Engineer: The target is a DUF910 family protein, and the site is a mostly helical patch facing an antibody Fv.

Target: MKNFYDVQQLLKRFGHFLYMGDRMLDMEMMETEIKELYLSGLITKEEMHEALLVIRNEMVQEKKKRMKSRGLK

Starting Fv: VH: QVQLVQSGAEVKKPGASVKVSCKASGYTVTVSNTHWVRQAPGQGLEWMGRIRKYNSEPKYAPRLQDRVTMTRDTSTSTVYMELSSLRSEDTAVYYCARVQLEGGVITFYWGQGTTVTVSS VL: DVVMTQSPLSLPVTLGQPASISCKSSQSPPSLRGAGSPNWFQQRPGQSPRRLIYEVSNRDSGVPDRFSGSGSGTDFTLKISRVEAEDVGVYYCMQLYQARFTFGQGTRLEIK

Predicted starting complex, target first:
Amino acid sequence: MKNFYDVQQLLKRFGHFLYMGDRMLDMEMMETEIKELYLSGLITKEEMHEALLVIRNEMVQEKKKRMKSRGLK
Amino acid sequence: QVQLVQSGAEVKKPGASVKVSCKASGYTVTVSNTHWVRQAPGQGLEWMGRIRKYNSEPKYAPRLQDRVTMTRDTSTSTVYMELSSLRSEDTAVYYCARVQLEGGVITFYWGQGTTVTVSS
Amino acid sequence: DVVMTQSPLSLPVTLGQPASISCKSSQSPPSLRGAGSPNWFQQRPGQSPRRLIYEVSNRDSGVPDRFSGSGSGTDFTLKISRVEAEDVGVYYCMQLYQARFTFGQGTRLEIK
């Protein structure tokens, strides 16, 4: 699990991911689905942690992008 | 701490149905599942199925899938297990077990058990 | 589909002596599967199951340090270093896999 694309492919392999129309909400849903995969014994603890880290890093980048477009630091 | 309280003991005749409730109270998290496990007298633990916290399709043990239905009422934090076409072999203690993530660790909470007796 | 096989099924032990319970899983190695396995549960007479060990070797909160878990691959072991009277009950290994609990047959521990 190295990048956001890898996480998206993992989730697609185990079912549909609904698009919510907001990138931050979509990523929150992705975190929930990753945790559900672990709670169901479909992925390892290490796979869950790697996926969550990738998602959270992407969330940080999205927050920075939103702050930059508003002229905030 | 999560506590699970199940409905009371039931006595049923063959061919009837039984519906057992499991109400959760206490600490809640965003991701959790409720499992049902039964134990016939003197026997081991048998997994029956699982329902997710979200209103999604439950997963059932293949041996029981034609007779078991699991539902939830999120407004009351209650999960239900219904078993139809009862046989004497269904006499058992029925447990609900909640599984959730607490700090990255899978944690289990068990109900007190519900005795269901099926007698002719 | 995973089968968990325990041995022995009956385990009479003298107070203060060690006890050992084996659990074997039918699948090996667990690659993208087997998250959170194995667990060990204790069921005292008339009570709900209580988890003792998670993720092979970690003791759950409040579990005495005389209980230990070990193993790798498909072979796992629960040990009690010194059996006490309160340890009477049935012990189950369990794997959470593909959204289901898979239990071993149980090992009945009794004081002889």

What forms the interface?

Analyst: Every structure and outcome here is computed, with no assay behind it. Numbering is sequential along each chain, and residues without VH or VL belong to the target.

VH V31, VH V99, VH L101 and VH I106 cover a patch including K35, Y38, L39 and M48. VH R52 forms salt bridges with E33 and E36, and VL E55 with K45. VH R50 and the CDR-L3 backbone hydrogen-bond to S40.

Engineer: Does VH R52H, in CDR-H2, strengthen or weaken the complex?

Analyst: It greatly weakens the predicted complex. Arginine pairs with E33 and E36, which the shorter, mostly neutral histidine probably cannot do. The variant cannot be placed reliably, so its contacts are unknown.

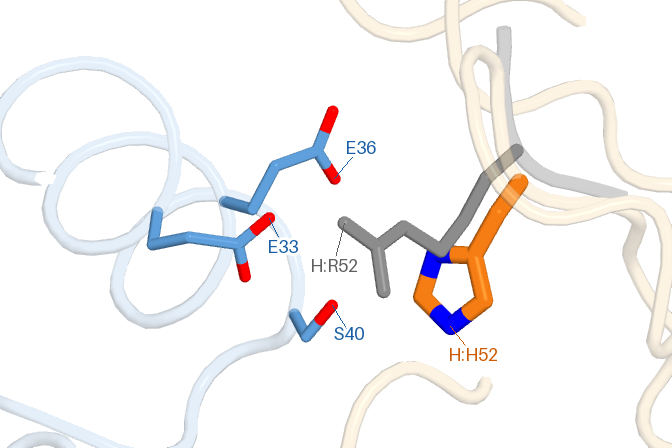
VH R52H overlaid on the earlier pose near E33, E36 and S40, with the old side chain gray, the new orange and target residues blue. Only one of the repeated predictions is pictured each time, with dashes for its possible hydrogen bonds; the text goes by what most predictions agree on, which may be fewer bonds.

Engineer: Does binding survive VH G104D, in CDR-H3, intact?

Analyst: Yes, and it is predicted to improve. Glycine only grazes Y38 and K45. Aspartate forms a salt bridge with K45, a hydrogen bond to H49, and backbone-mediated hydrogen bonds with Y38 and K45. These apparently outweigh losses elsewhere, including the bond from VL E55 to Y38. This becomes the baseline.

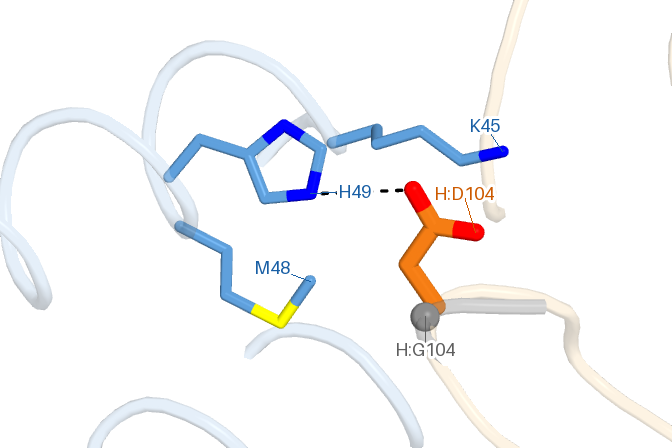
VH G104D beside K45, M48 and H49.

Engineer: Does the VH V99G/I106F variant still hold onto the target as well?

Analyst: No, it is predicted to hold on far less well. Phenylalanine keeps isoleucine's contacts with Y38 and L39, but glycine gives up valine's packing against L39, and VH R50 and VH D104 lose hydrogen bonds. Either flexibility or bulk could be disturbing CDR-H3.

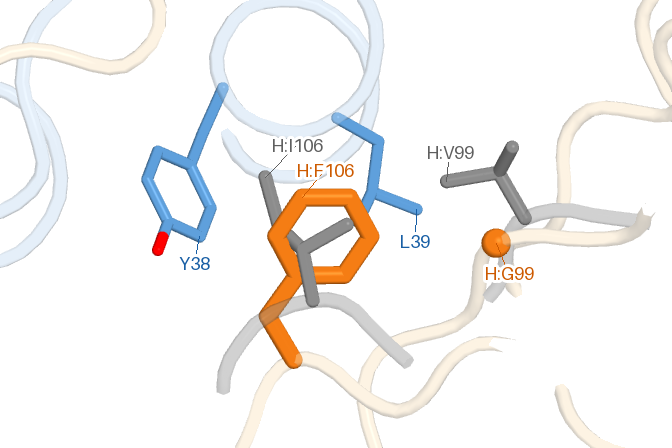
VH V99G/I106F beside Y38 and L39.

Engineer: Predict the consequence of VH D104N for target engagement.

Analyst: Probably weaker engagement. Asparagine retains hydrogen bonds with K45 and H49 but loses the salt bridge and the Y38 bond. Since the side chains are similar in size, the negative charge seems to matter.

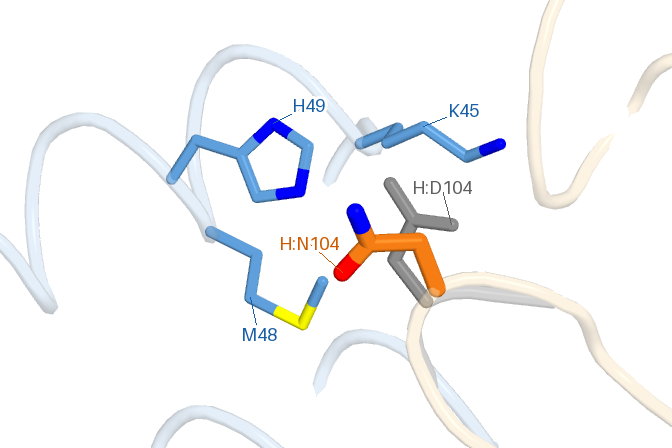
VH D104N beside K45, M48 and H49.

Engineer: Is binding better after VL G34W, in CDR-L1, or not?

Analyst: Not better; about unchanged in the prediction. Glycine skims Y38 and K45, while tryptophan rests against T44 without evident benefit.

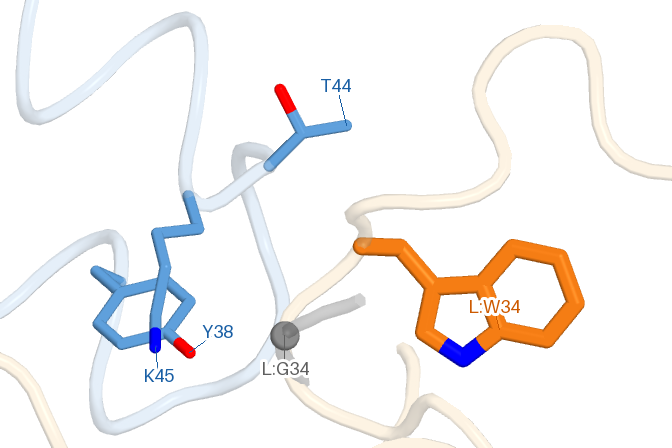
VL G34W beside Y38, T44 and K45.

Engineer: Does VL Y97E, in CDR-L3, strengthen or weaken the complex?

Analyst: Neither, as modelled. Both residues only brush S40 and G41, so the ring has little to lose and the acid finds no partner.

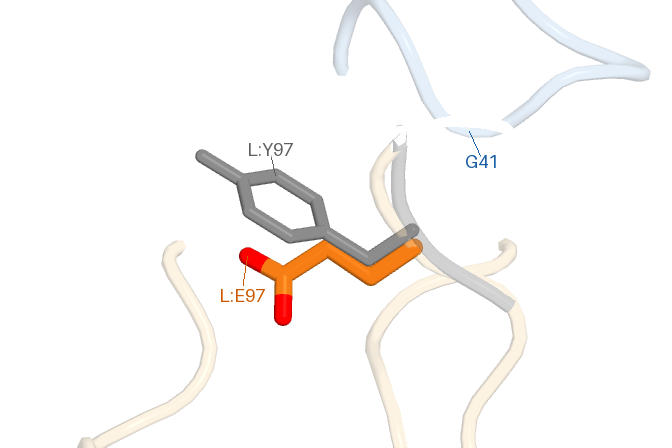
VL Y97E beside G41.

Engineer: Does binding survive VL R33N/Q98L intact?

Analyst: Yes, predicted binding is intact. VL N33 replaces a salt bridge to E46 with hydrogen bonds to E46 and K45. VL L98 keeps the bond to G41, which runs between backbones and needs no glutamine side chain.

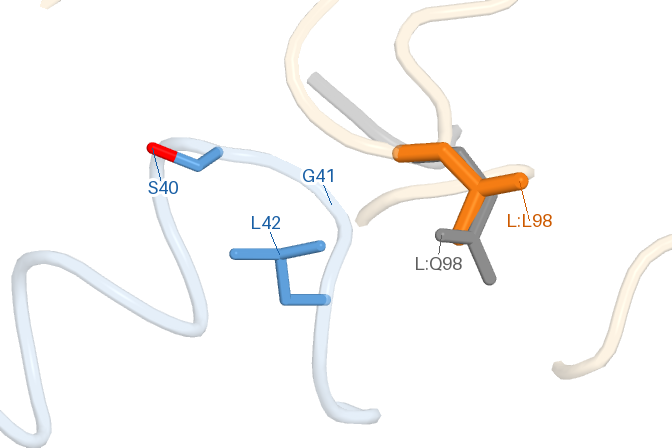
VL Q98L beside S40, G41 and L42.

Engineer: Does the VH N33L/R52K variant hold on as well as the baseline?

Analyst: Yes, about as well in the model. In CDR-H1, leucine trades asparagine's hydrogen bond to S40 for packing against L39 and S40. Lysine pairs with E36, which the baseline's arginine hardly reaches. These gains may offset the lost contacts of VH R50 with S40 and VH V99 with L39.

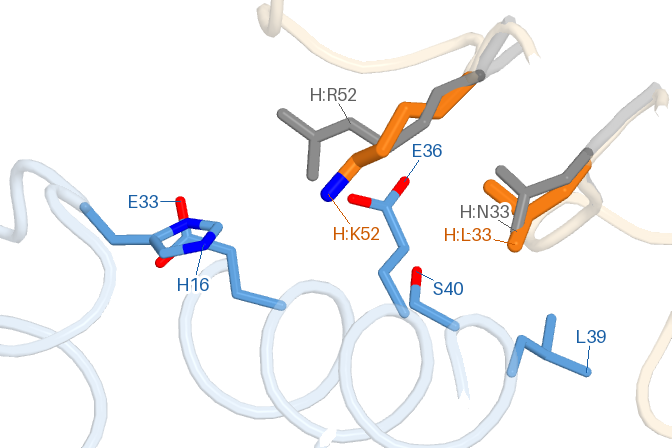
VH N33L/R52K beside H16, E33, E36, L39 and S40.

Engineer: What should VH V99P do to engagement?

Analyst: Probably weaken it. Proline loses most of valine's contact with L39, while VH V31 loses packing and VH R50 its bond to S40. Like glycine, proline has unusual backbone preferences and may distort the loop's base.

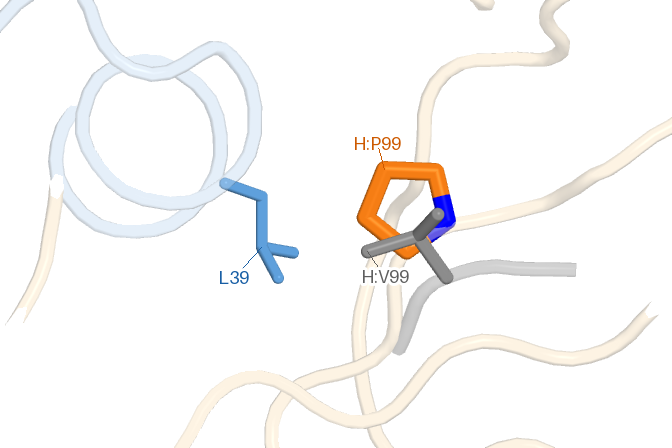
VH V99P beside L39.

Engineer: Is binding better after VL R33Y, or not?

Analyst: Not better; predicted binding stays about level. Tyrosine gives up the E46 salt bridge and merely grazes K45, again suggesting that this charge pair is dispensable.

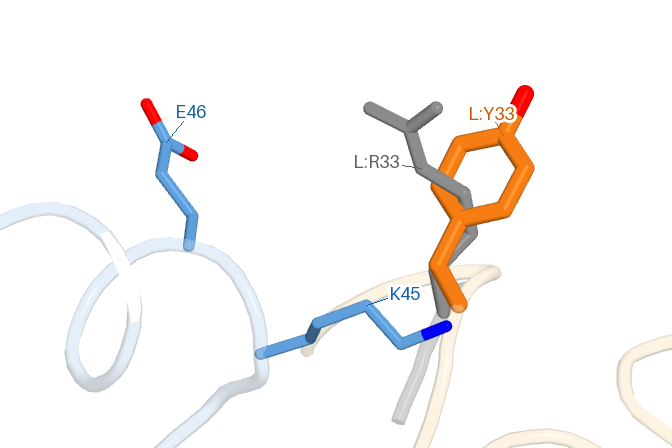
VL R33Y beside K45 and E46.

Engineer: Does VL L96D strengthen or weaken the complex?

Analyst: It is predicted to do neither. Leucine lightly touches L39, S40 and G41, whereas aspartate gains a backbone-mediated bond with Y38 and a salt bridge with K45. However, the pose shifts and some VH contacts with Y38, L39 and S40 are lost or replaced, perhaps cancelling the gain.

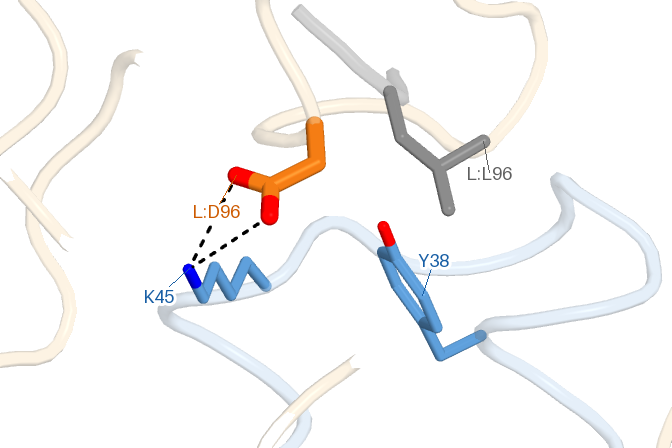
VL L96D beside Y38 and K45, with the old binder overlaid on the new pose.

Engineer: Does binding survive VH N55Q intact?

Analyst: Yes, intact in the prediction. This CDR-H2 asparagine has no consistent contact, and the longer glutamine only just reaches E33. The baseline still carries VH G104D alone.

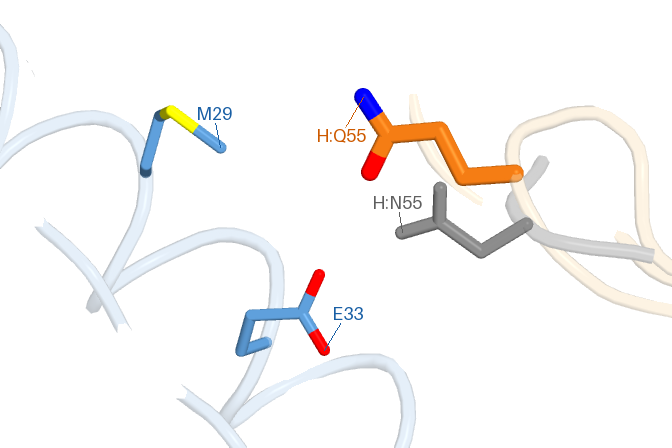
VH N55Q beside M29 and E33.

Engineer: Does the VH N33F/Y54R variant still hold on as well?

Analyst: Yes, and even better by prediction, making it the new baseline. Phenylalanine exchanges the S40 hydrogen bond for packing against E36 and L39. Arginine replaces a tyrosine lacking stable contact, lies against M29 and forms a salt bridge with E36. This comparison cannot divide the credit.

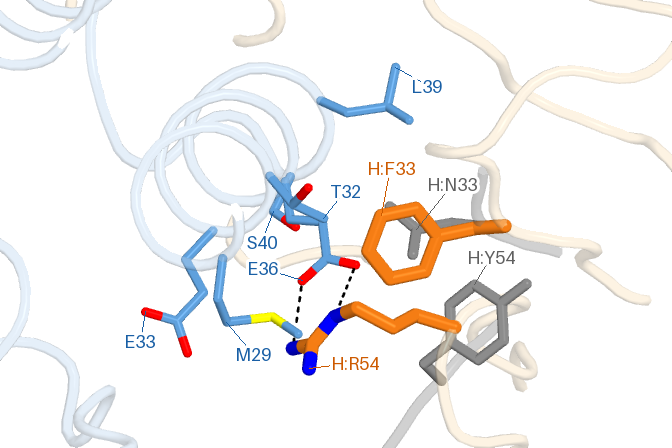
VH N33F/Y54R beside M29, T32, E33, E36, L39 and S40.

Engineer: Predict the consequence of VH D104Y/VL P30V for engagement.

Analyst: Probably weaker engagement. Tyrosine lies against M48 and H49 and keeps the H49 hydrogen bond, but loses aspartate's bonds with Y38 and K45. Valine loses proline's faint touch on T44. The VH change looks the likelier cause, though it is not isolated.

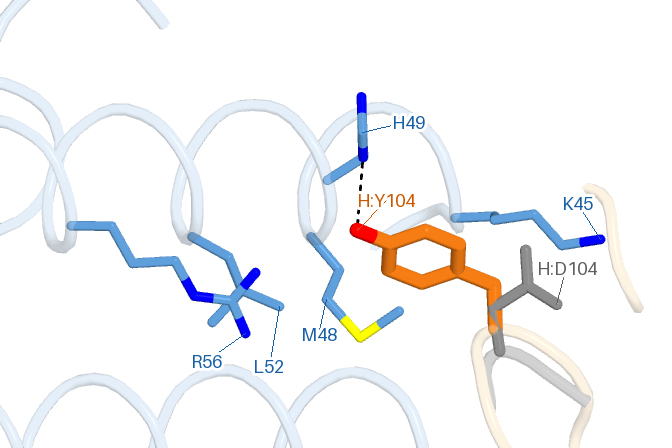
VH D104Y beside target residues K45, M48, H49, L52 and R56.

Engineer: Is binding better after VL Y97L, or not?

Analyst: Not better; computed binding is about the same. Leucine skims S40 and G41, as tyrosine does. Aromatic, acidic and aliphatic residues all seem acceptable here.

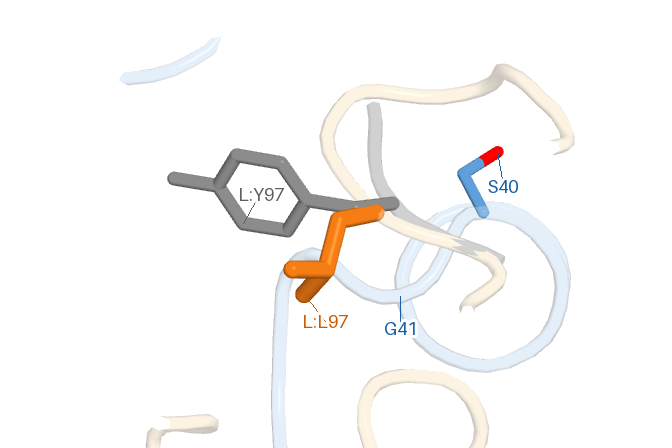
VL Y97L beside S40 and G41.

Engineer: Does VH R54Y strengthen or weaken the complex?

Analyst: It weakens the modelled complex. Restoring tyrosine removes this position's M29 packing and E36 salt bridge. Because VH F33 stays, this isolates a contribution from arginine, whose reach and charge probably suit the acidic patch.

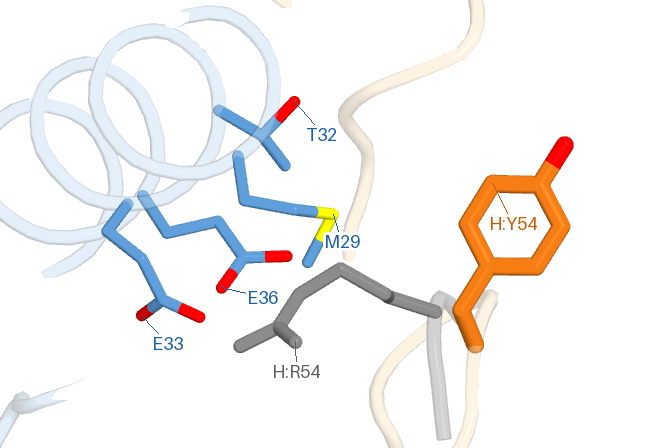
VH R54Y beside M29, T32, E33 and E36.

Engineer: Does binding survive VL L32S, in CDR-L1, intact?

Analyst: Yes, and predicted binding improves, so this becomes the baseline. Neither residue touches the target consistently, so direct contacts do not explain it. The effect may be indirect: VH D104 regains its K45 salt bridge, absent from the previous baseline, and VH V31 and VH L101 add packing, although VH V99 loses its packing against L39.

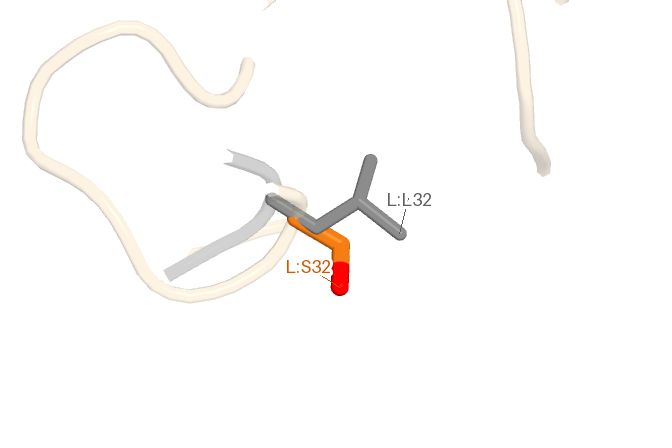
VL L32S, with no target residue close enough to draw.

Engineer: Does the VH D104K variant hold on as well as before?

Analyst: No, it is expected to hold on far less well. Lysine still rests against H49 but loses the bonds with Y38 and K45, and VH R50 loses its bond to S40. The reversed charge probably repels K45.

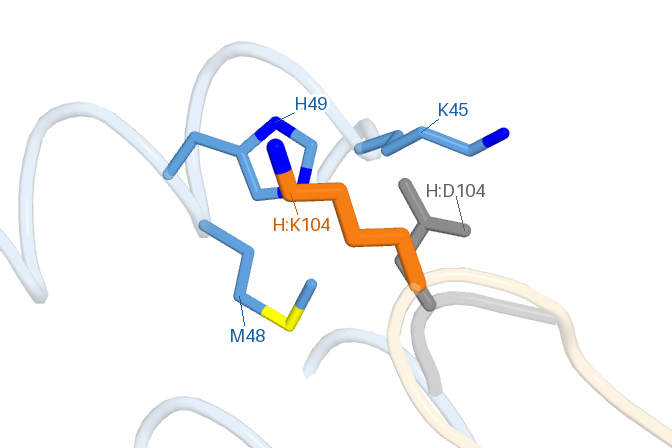
VH D104K beside K45, M48 and H49.

Engineer: Which design is best overall?

Analyst: The one carrying VH N33F/Y54R/G104D and VL L32S. It is predicted to bind far better than the start, with a confidently modelled interface.

Final Fv: VH: QVQLVQSGAEVKKPGASVKVSCKASGYTVTVSFTHWVRQAPGQGLEWMGRIRKRNSEPKYAPRLQDRVTMTRDTSTSTVYMELSSLRSEDTAVYYCARVQLEGDVITFYWGQGTTVTVSS VL: DVVMTQSPLSLPVTLGQPASISCKSSQSPPSSRGAGSPNWFQQRPGQSPRRLIYEVSNRDSGVPDRFSGSGSGTDFTLKISRVEAEDVGVYYCMQLYQARFTFGQGTRLEIK

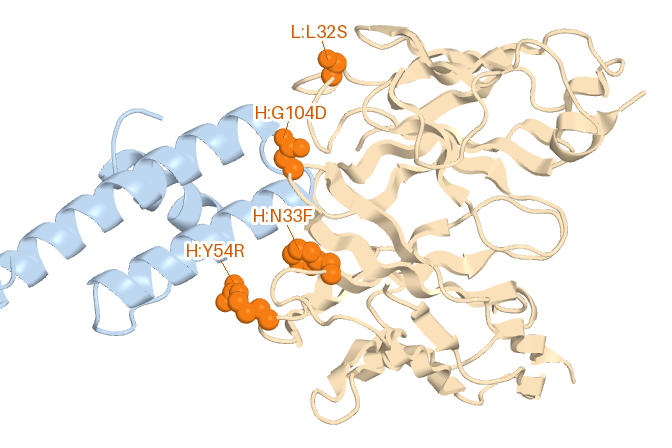
The final complex, with the target pale blue, the binder pale orange and side chains that differ from the start as orange spheres.

Engineer: What does this target want from a binder?

Analyst: The predictions favor a hydrophobic center flanked by complementary charges. VH V31, VH F33, VH L101, VH I106 and VL A35 cover the patch around Y38 and L39, though the phenylalanine's own benefit is unresolved. On one side, long cationic residues at VH 52 and VH 54 meet E36. On the other, aspartate at VH 104 joins VL E55 in pairing with K45. VH R50 and the VL A99 backbone hydrogen-bond to S40.

VL 33, VL 34, VL 97 and VH 55 tolerate the substitutions tried without gain, while serine is favored over leucine at VL 32. The predictions argue against histidine at VH 52, tyrosine at VH 54, proline at VH 99, the VH V99G/I106F pair, and removing or especially reversing the negative charge at VH 104.